Interviewer: What surface does this nanobody cover?

Designer: A mostly helical patch, with adjoining loops, on a glutathione S-transferase from the grass family.

Interviewer: Here is the target sequence: MPTPRLQLHSPLRTLRGMVGGDKAHAAEQVSAALRQLEEAFVECSCGKPYFGGDDVGFLDIVVGSYIGWFGAAERIAGLPVLDEVRTPRLAAWAVRFCAHEAVGDLVPDAARLVEFGEVLRAALAANASSRP

And the starting nanobody, numbered sequentially rather than by an antibody scheme: QVQLQESGGGLVQAGGSLRLSCAASGTDGDFPLMGWYRQAPGKERELVAGILDSRLTAYADSVKSRFTISRDNAKNTVYLQMNSLKPEDTAVYYCAARFSIYERLFYWGQGTQVTVSS

How do they meet?

Designer: All three CDR loops and part of the framework gather around the target stretch from Ala92 to Val107, while CDR2 also reaches target Glu74 and Leu82. The structures and every effect on binding are computed predictions, not measurements.

Interviewer: The first round is G29E/E103D. What happens?

Designer: Neither binder Gly29 in CDR1 nor Glu103 in CDR3 keeps steady contact with the target, yet the pair is expected to hurt badly. No reliable complex emerges, and the contacts don't explain why.

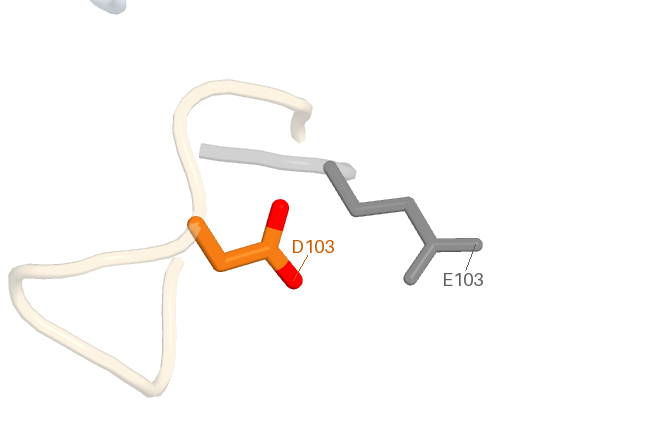
E103D is overlaid on the earlier pose, old side chain gray and new orange, with no target residue, otherwise blue, near enough to draw. Only one of the repeated predictions is pictured each time, with dashes for its possible hydrogen bonds; the discussion ignores those that don't recur across predictions.

Interviewer: What about A58R/L105P?

Designer: Binder Ala58 in CDR2 rests against target Ala92 and Val95, and Leu105 in CDR3 against target Asp105. This is expected to hurt severely, leaving the placement uncertain. Arginine may overcrowd a small space, or proline may distort the loop.

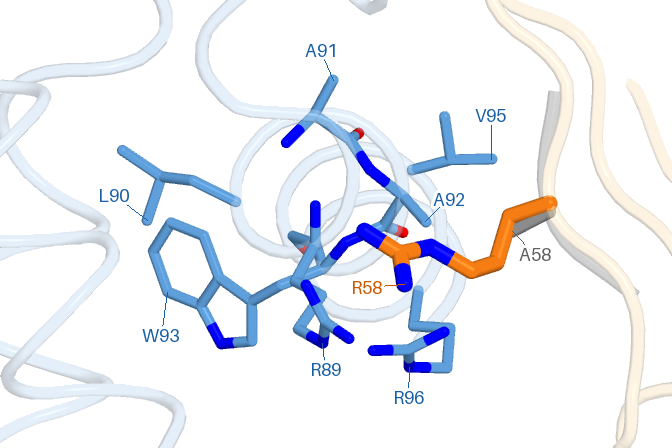
A58R is overlaid on the earlier pose near target Ala92, Val95 and Arg96.

Interviewer: And R98A/F106P, both in CDR3?

Designer: Binder Arg98 hydrogen-bonds to the backbone of target Cys98, Gly104 and Val107, while Phe106 lies against target Ala99. The mutations are expected to hurt greatly, with no convincing fit. Lost hydrogen bonds or lost aromatic packing could each contribute.

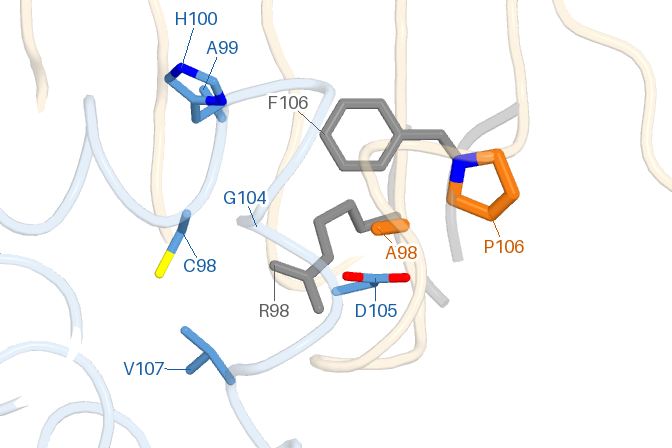
R98A/F106P is overlaid on the earlier pose near target Cys98, Ala99, Gly104 and Val107.

Interviewer: What does E103D do alone?

Designer: Binder Glu103 has no steady partner on the target, but shortening it is expected to hurt. The pose becomes uncertain, perhaps through an indirect effect on loop shape.

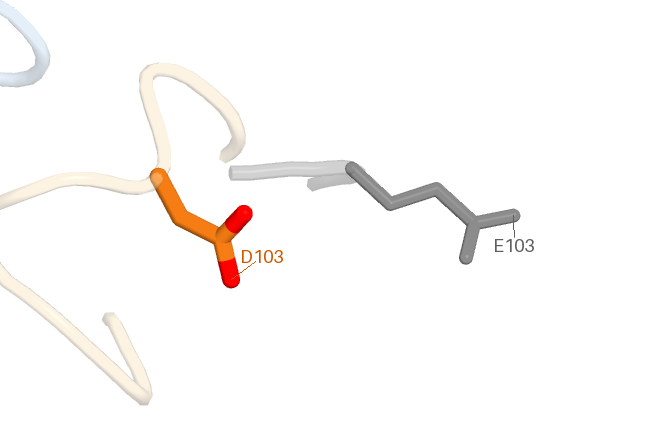
E103D is overlaid on the earlier pose, with no target residue close enough to show.

Interviewer: How about G29L/P32L in CDR1?

Designer: Binder Gly29 makes no lasting contact, and Pro32 only grazes target Asp109. Together the mutations are expected to hurt a lot. No dependable pose results, and neither can be blamed separately.

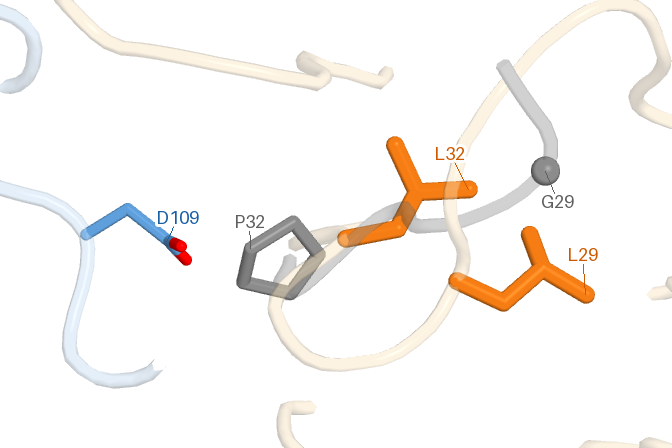
G29L/P32L is overlaid on the earlier pose beside target Asp109.

Interviewer: What comes of D30P/R55G?

Designer: Binder Asp30 in CDR1 brushes target Ala111. Arg55 in CDR2 forms a salt bridge with target Glu74 and a hydrogen bond to the target's Leu82 backbone. This pair is expected to help greatly and becomes the best design so far.

Neither new residue holds a steady contact, and binder Thr57 loses its backbone hydrogen bond to target Glu84. However, binder Leu56 now reaches target Ala91, Arg98 bonds to the target's His100 backbone, and Ile101 meets target Val103. Proline restricts a backbone and glycine frees it, so the loops may settle differently, though neither mutation earns sole credit.

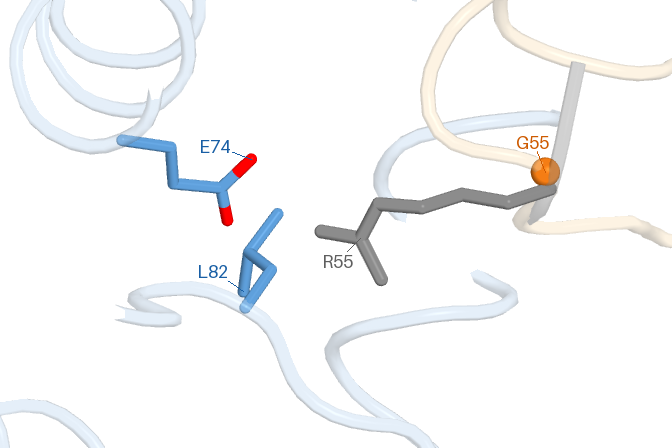
R55G is shown with target Glu74 and Leu82.

Interviewer: With that pair carried forward, what about R98K/F106G?

Designer: Binder Arg98 now bonds to the backbone of target Cys98 and His100, and Phe106 covers target Ala99 and Glu101. Replacing both is expected to hurt heavily, and the complex is no longer well defined. Lysine keeps the charge but lacks arginine's hydrogen-bonding geometry, while glycine removes the ring. Either may matter.

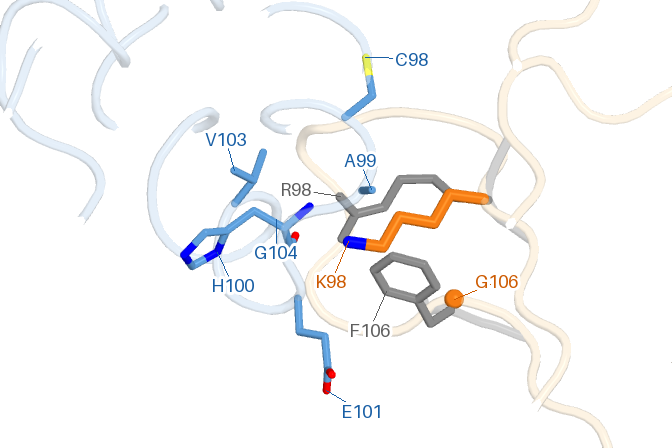
R98K/F106G is overlaid on the earlier pose near target Cys98, Ala99, His100 and Glu101.

Interviewer: And Y102L?

Designer: Binder Tyr102 in CDR3 sits against target Ser65 and Val107 and hydrogen-bonds to that serine's backbone. Leucine is expected to hurt. It keeps only the Val107 contact, and neighboring binder Ile101 loses target Val103. Tyrosine's reach and hydroxyl probably help seat the loop.

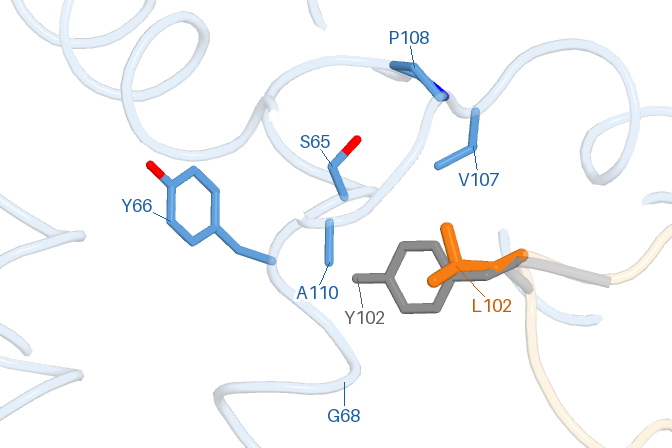
Y102L is shown with target Ser65, Gly68 and Val107.

Interviewer: What about R98A by itself?

Designer: It removes the binder side chain that bonds to the backbone of target Cys98 and His100. That alone is expected to hurt sharply. No trustworthy pose remains, suggesting this arginine is an anchor.

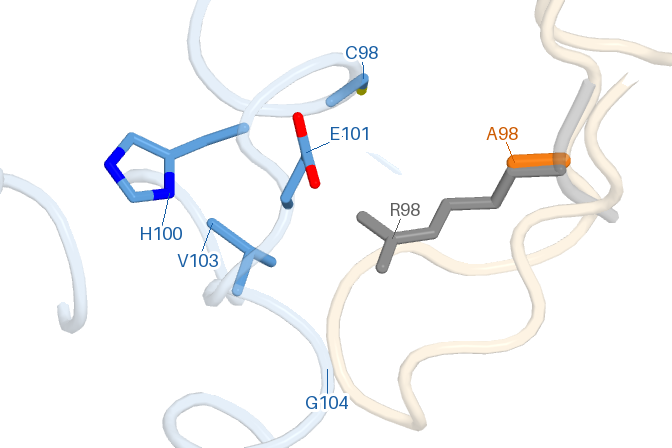
R98A is overlaid on the earlier pose near target Cys98 and His100.

Interviewer: How does S54R/Y102K fare?

Designer: Binder Ser54 in CDR2 just skims target Glu74, while Tyr102 engages target Ser65 and Val107. Predicted binding is essentially unchanged, so the pair isn't kept. Binder Arg54 gains a salt bridge to target Glu74 and a bond to the target's Leu82 backbone. Lys102 keeps target Val107 and trades Ser65 for a bond to the target's Pro108 backbone. Gains and losses may cancel.

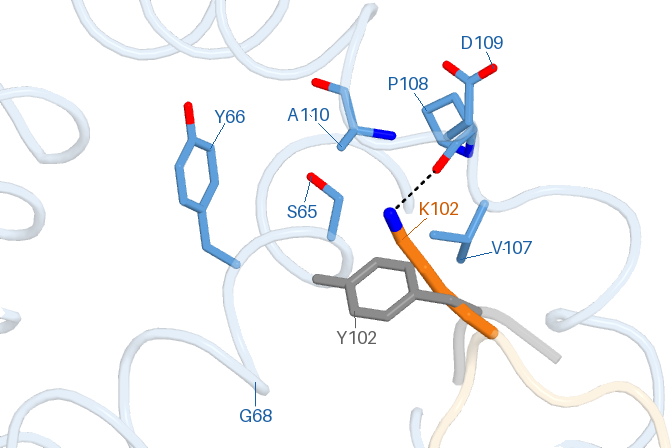
Y102K is shown with target Ser65, Val107 and Pro108.

Interviewer: And L33P?

Designer: Binder Leu33 in CDR1 presses against target Cys98 and Ala99. Proline is expected to hurt badly, with no credible docking. It probably sacrifices nonpolar packing and may disturb the backbone too.

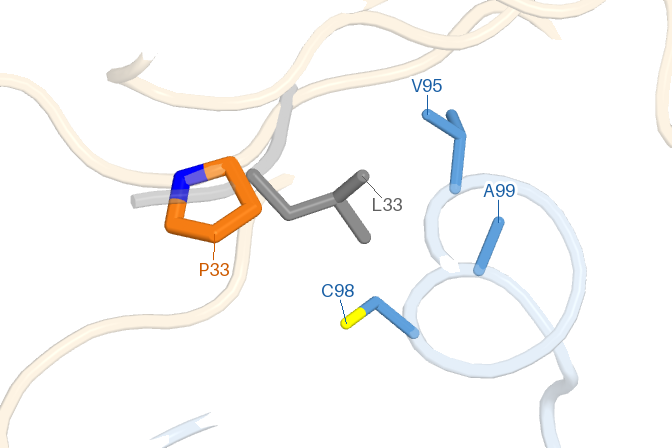
L33P is overlaid on the earlier pose near target Val95, Cys98 and Ala99.

Interviewer: What happens with L56Q/I101R?

Designer: Binder Leu56 in CDR2 contacts target Leu82, Glu84 and Ala91. Ile101 in CDR3 nestles among target Phe97, Cys98, Val103 and Val107. The pair is expected to hurt severely and leaves the pose unresolved. Polar or charged groups likely suit these largely nonpolar surroundings poorly.

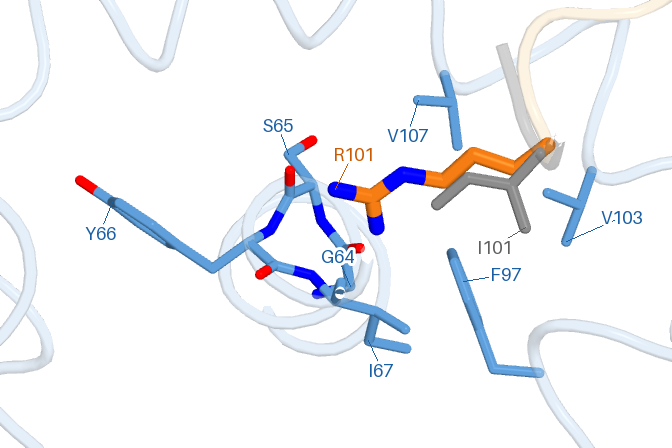
I101R is overlaid on the earlier pose near target Ile67, Phe97, Val103 and Val107.

Interviewer: And L56I/E103N?

Designer: Binder Leu56 has those same partners, and Glu103 lightly touches target Gly104. This is expected to hurt greatly, with no settled arrangement. Isoleucine's earlier branching might fit poorly, but binder position 103 is also sensitive on its own in the starting design.

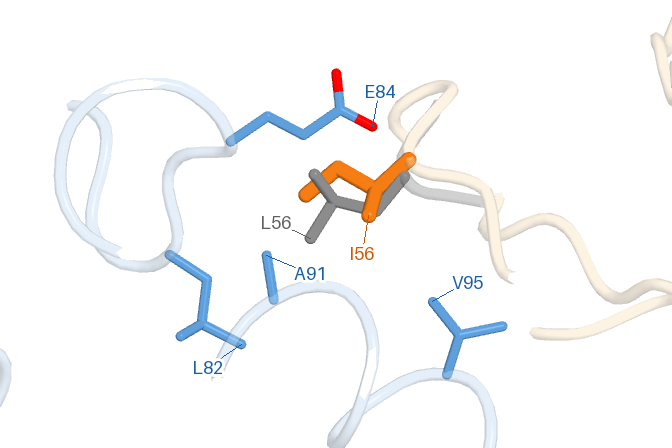
L56I is overlaid on the earlier pose near target Leu82, Glu84 and Ala91.

Interviewer: What about L56V/R104P?

Designer: Alongside binder Leu56, this changes Arg104 in CDR3, which forms a salt bridge with target Asp105. It is expected to hurt a great deal, and the placement is unreliable. Valine's shorter reach, the missing charge or proline's rigidity could be responsible.

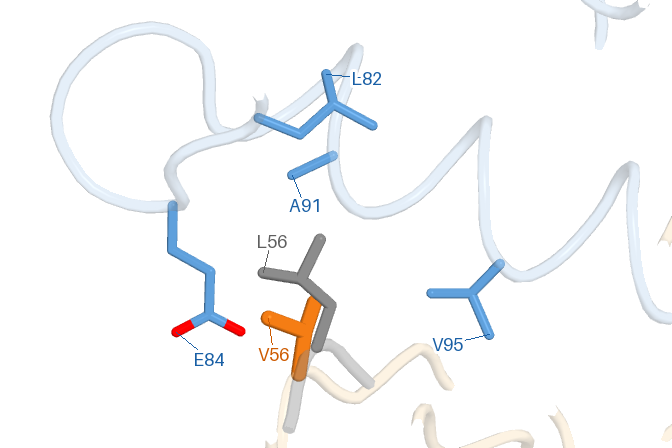
L56V is overlaid on the earlier pose near target Leu82, Glu84 and Ala91.

Interviewer: What does L52I do?

Designer: Binder Leu52 in CDR2 spans target Val95 and Cys98. The swap is expected to hurt. Isoleucine retains only Val95, suggesting that shape matters here as well as hydrophobicity.

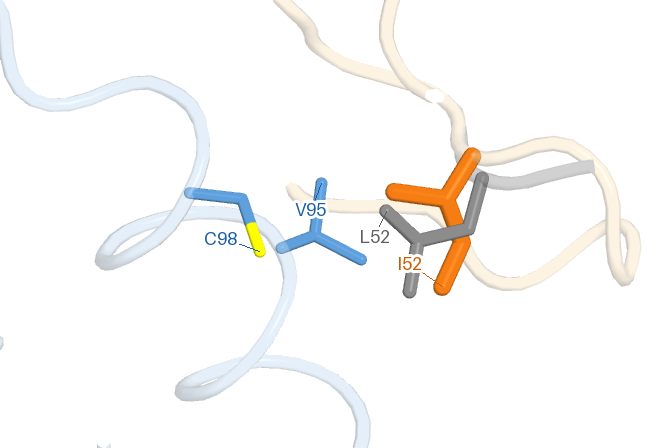
L52I is shown with target Val95 and Cys98.

Interviewer: How about L33P/G50R?

Designer: Binder Leu33 rests on target Cys98 and Ala99, and Gly50 in CDR2 scarcely reaches target Val95. The combination is expected to hurt heavily, giving no clear pose. L33P does that alone, so the arginine's effect is unknown.

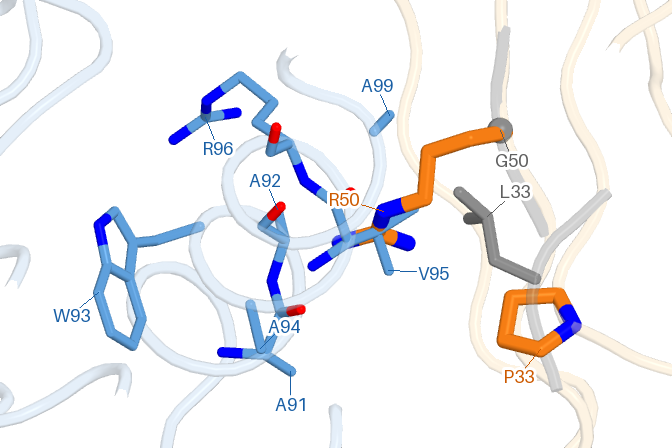
L33P/G50R is overlaid on the earlier pose near target Ala92, Val95 and Ala99.

Interviewer: And P32L on its own?

Designer: In the best design so far, binder Pro32 has no steady target contact. Leucine is expected to help, and it is kept. It settles against target Cys98, plausibly extending the nonpolar patch formed by binder Leu33 and Leu52. The earlier setback with G29L/P32L may therefore reflect G29L or the absence of D30P/R55G.

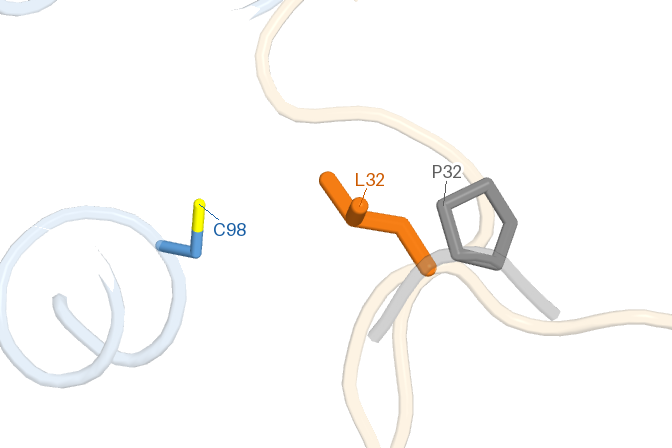
P32L is shown with target Cys98.

Interviewer: Which design comes out best overall?

Designer: D30P/P32L/R55G, which is predicted to bind far better than the start, with a confidently modelled interface. Its sequence is: QVQLQESGGGLVQAGGSLRLSCAASGTDGPFLLMGWYRQAPGKERELVAGILDSGLTAYADSVKSRFTISRDNAKNTVYLQMNSLKPEDTAVYYCAARFSIYERLFYWGQGTQVTVSS

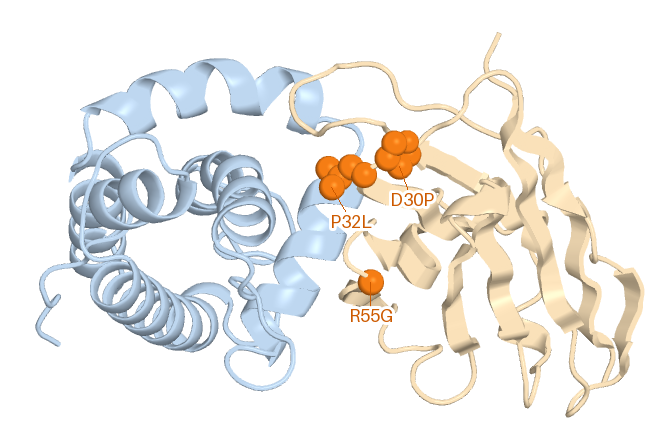
The final complex shows the target in pale blue, the binder in pale orange and the side chains changed by D30P/P32L/R55G as orange spheres.

Interviewer: So what does this target want from a binder?

Designer: The predictions favor nonpolar cover over target Val95, Cys98 and Ala99, supplied by binder leucines at 32, 33 and 52. In CDR3 they favor arginine at 98 and tyrosine at 102 for hydrogen bonds to the target backbone, although lysine at 102 is tolerated alongside S54R. They also favor binder Pro30 and Gly55 as a pair.

Evidence is less direct for the binder's nonpolar Leu56, Ile101 and Phe106, small Ala58, and positive Arg104 opposite target Asp105, since these change only in pairs. Binder framework residues Tyr37, Arg45, Leu47 and Trp108 contribute contacts around target Ala99 and Glu101 but remain untested.

The predictions argue against removing binder Arg98, placing proline at 33, moving the branch at 52 or shortening Glu103. They also give no reason to chase a salt bridge with target Glu74: one disappears in the largest predicted gain, and the pair that restores one brings no net benefit.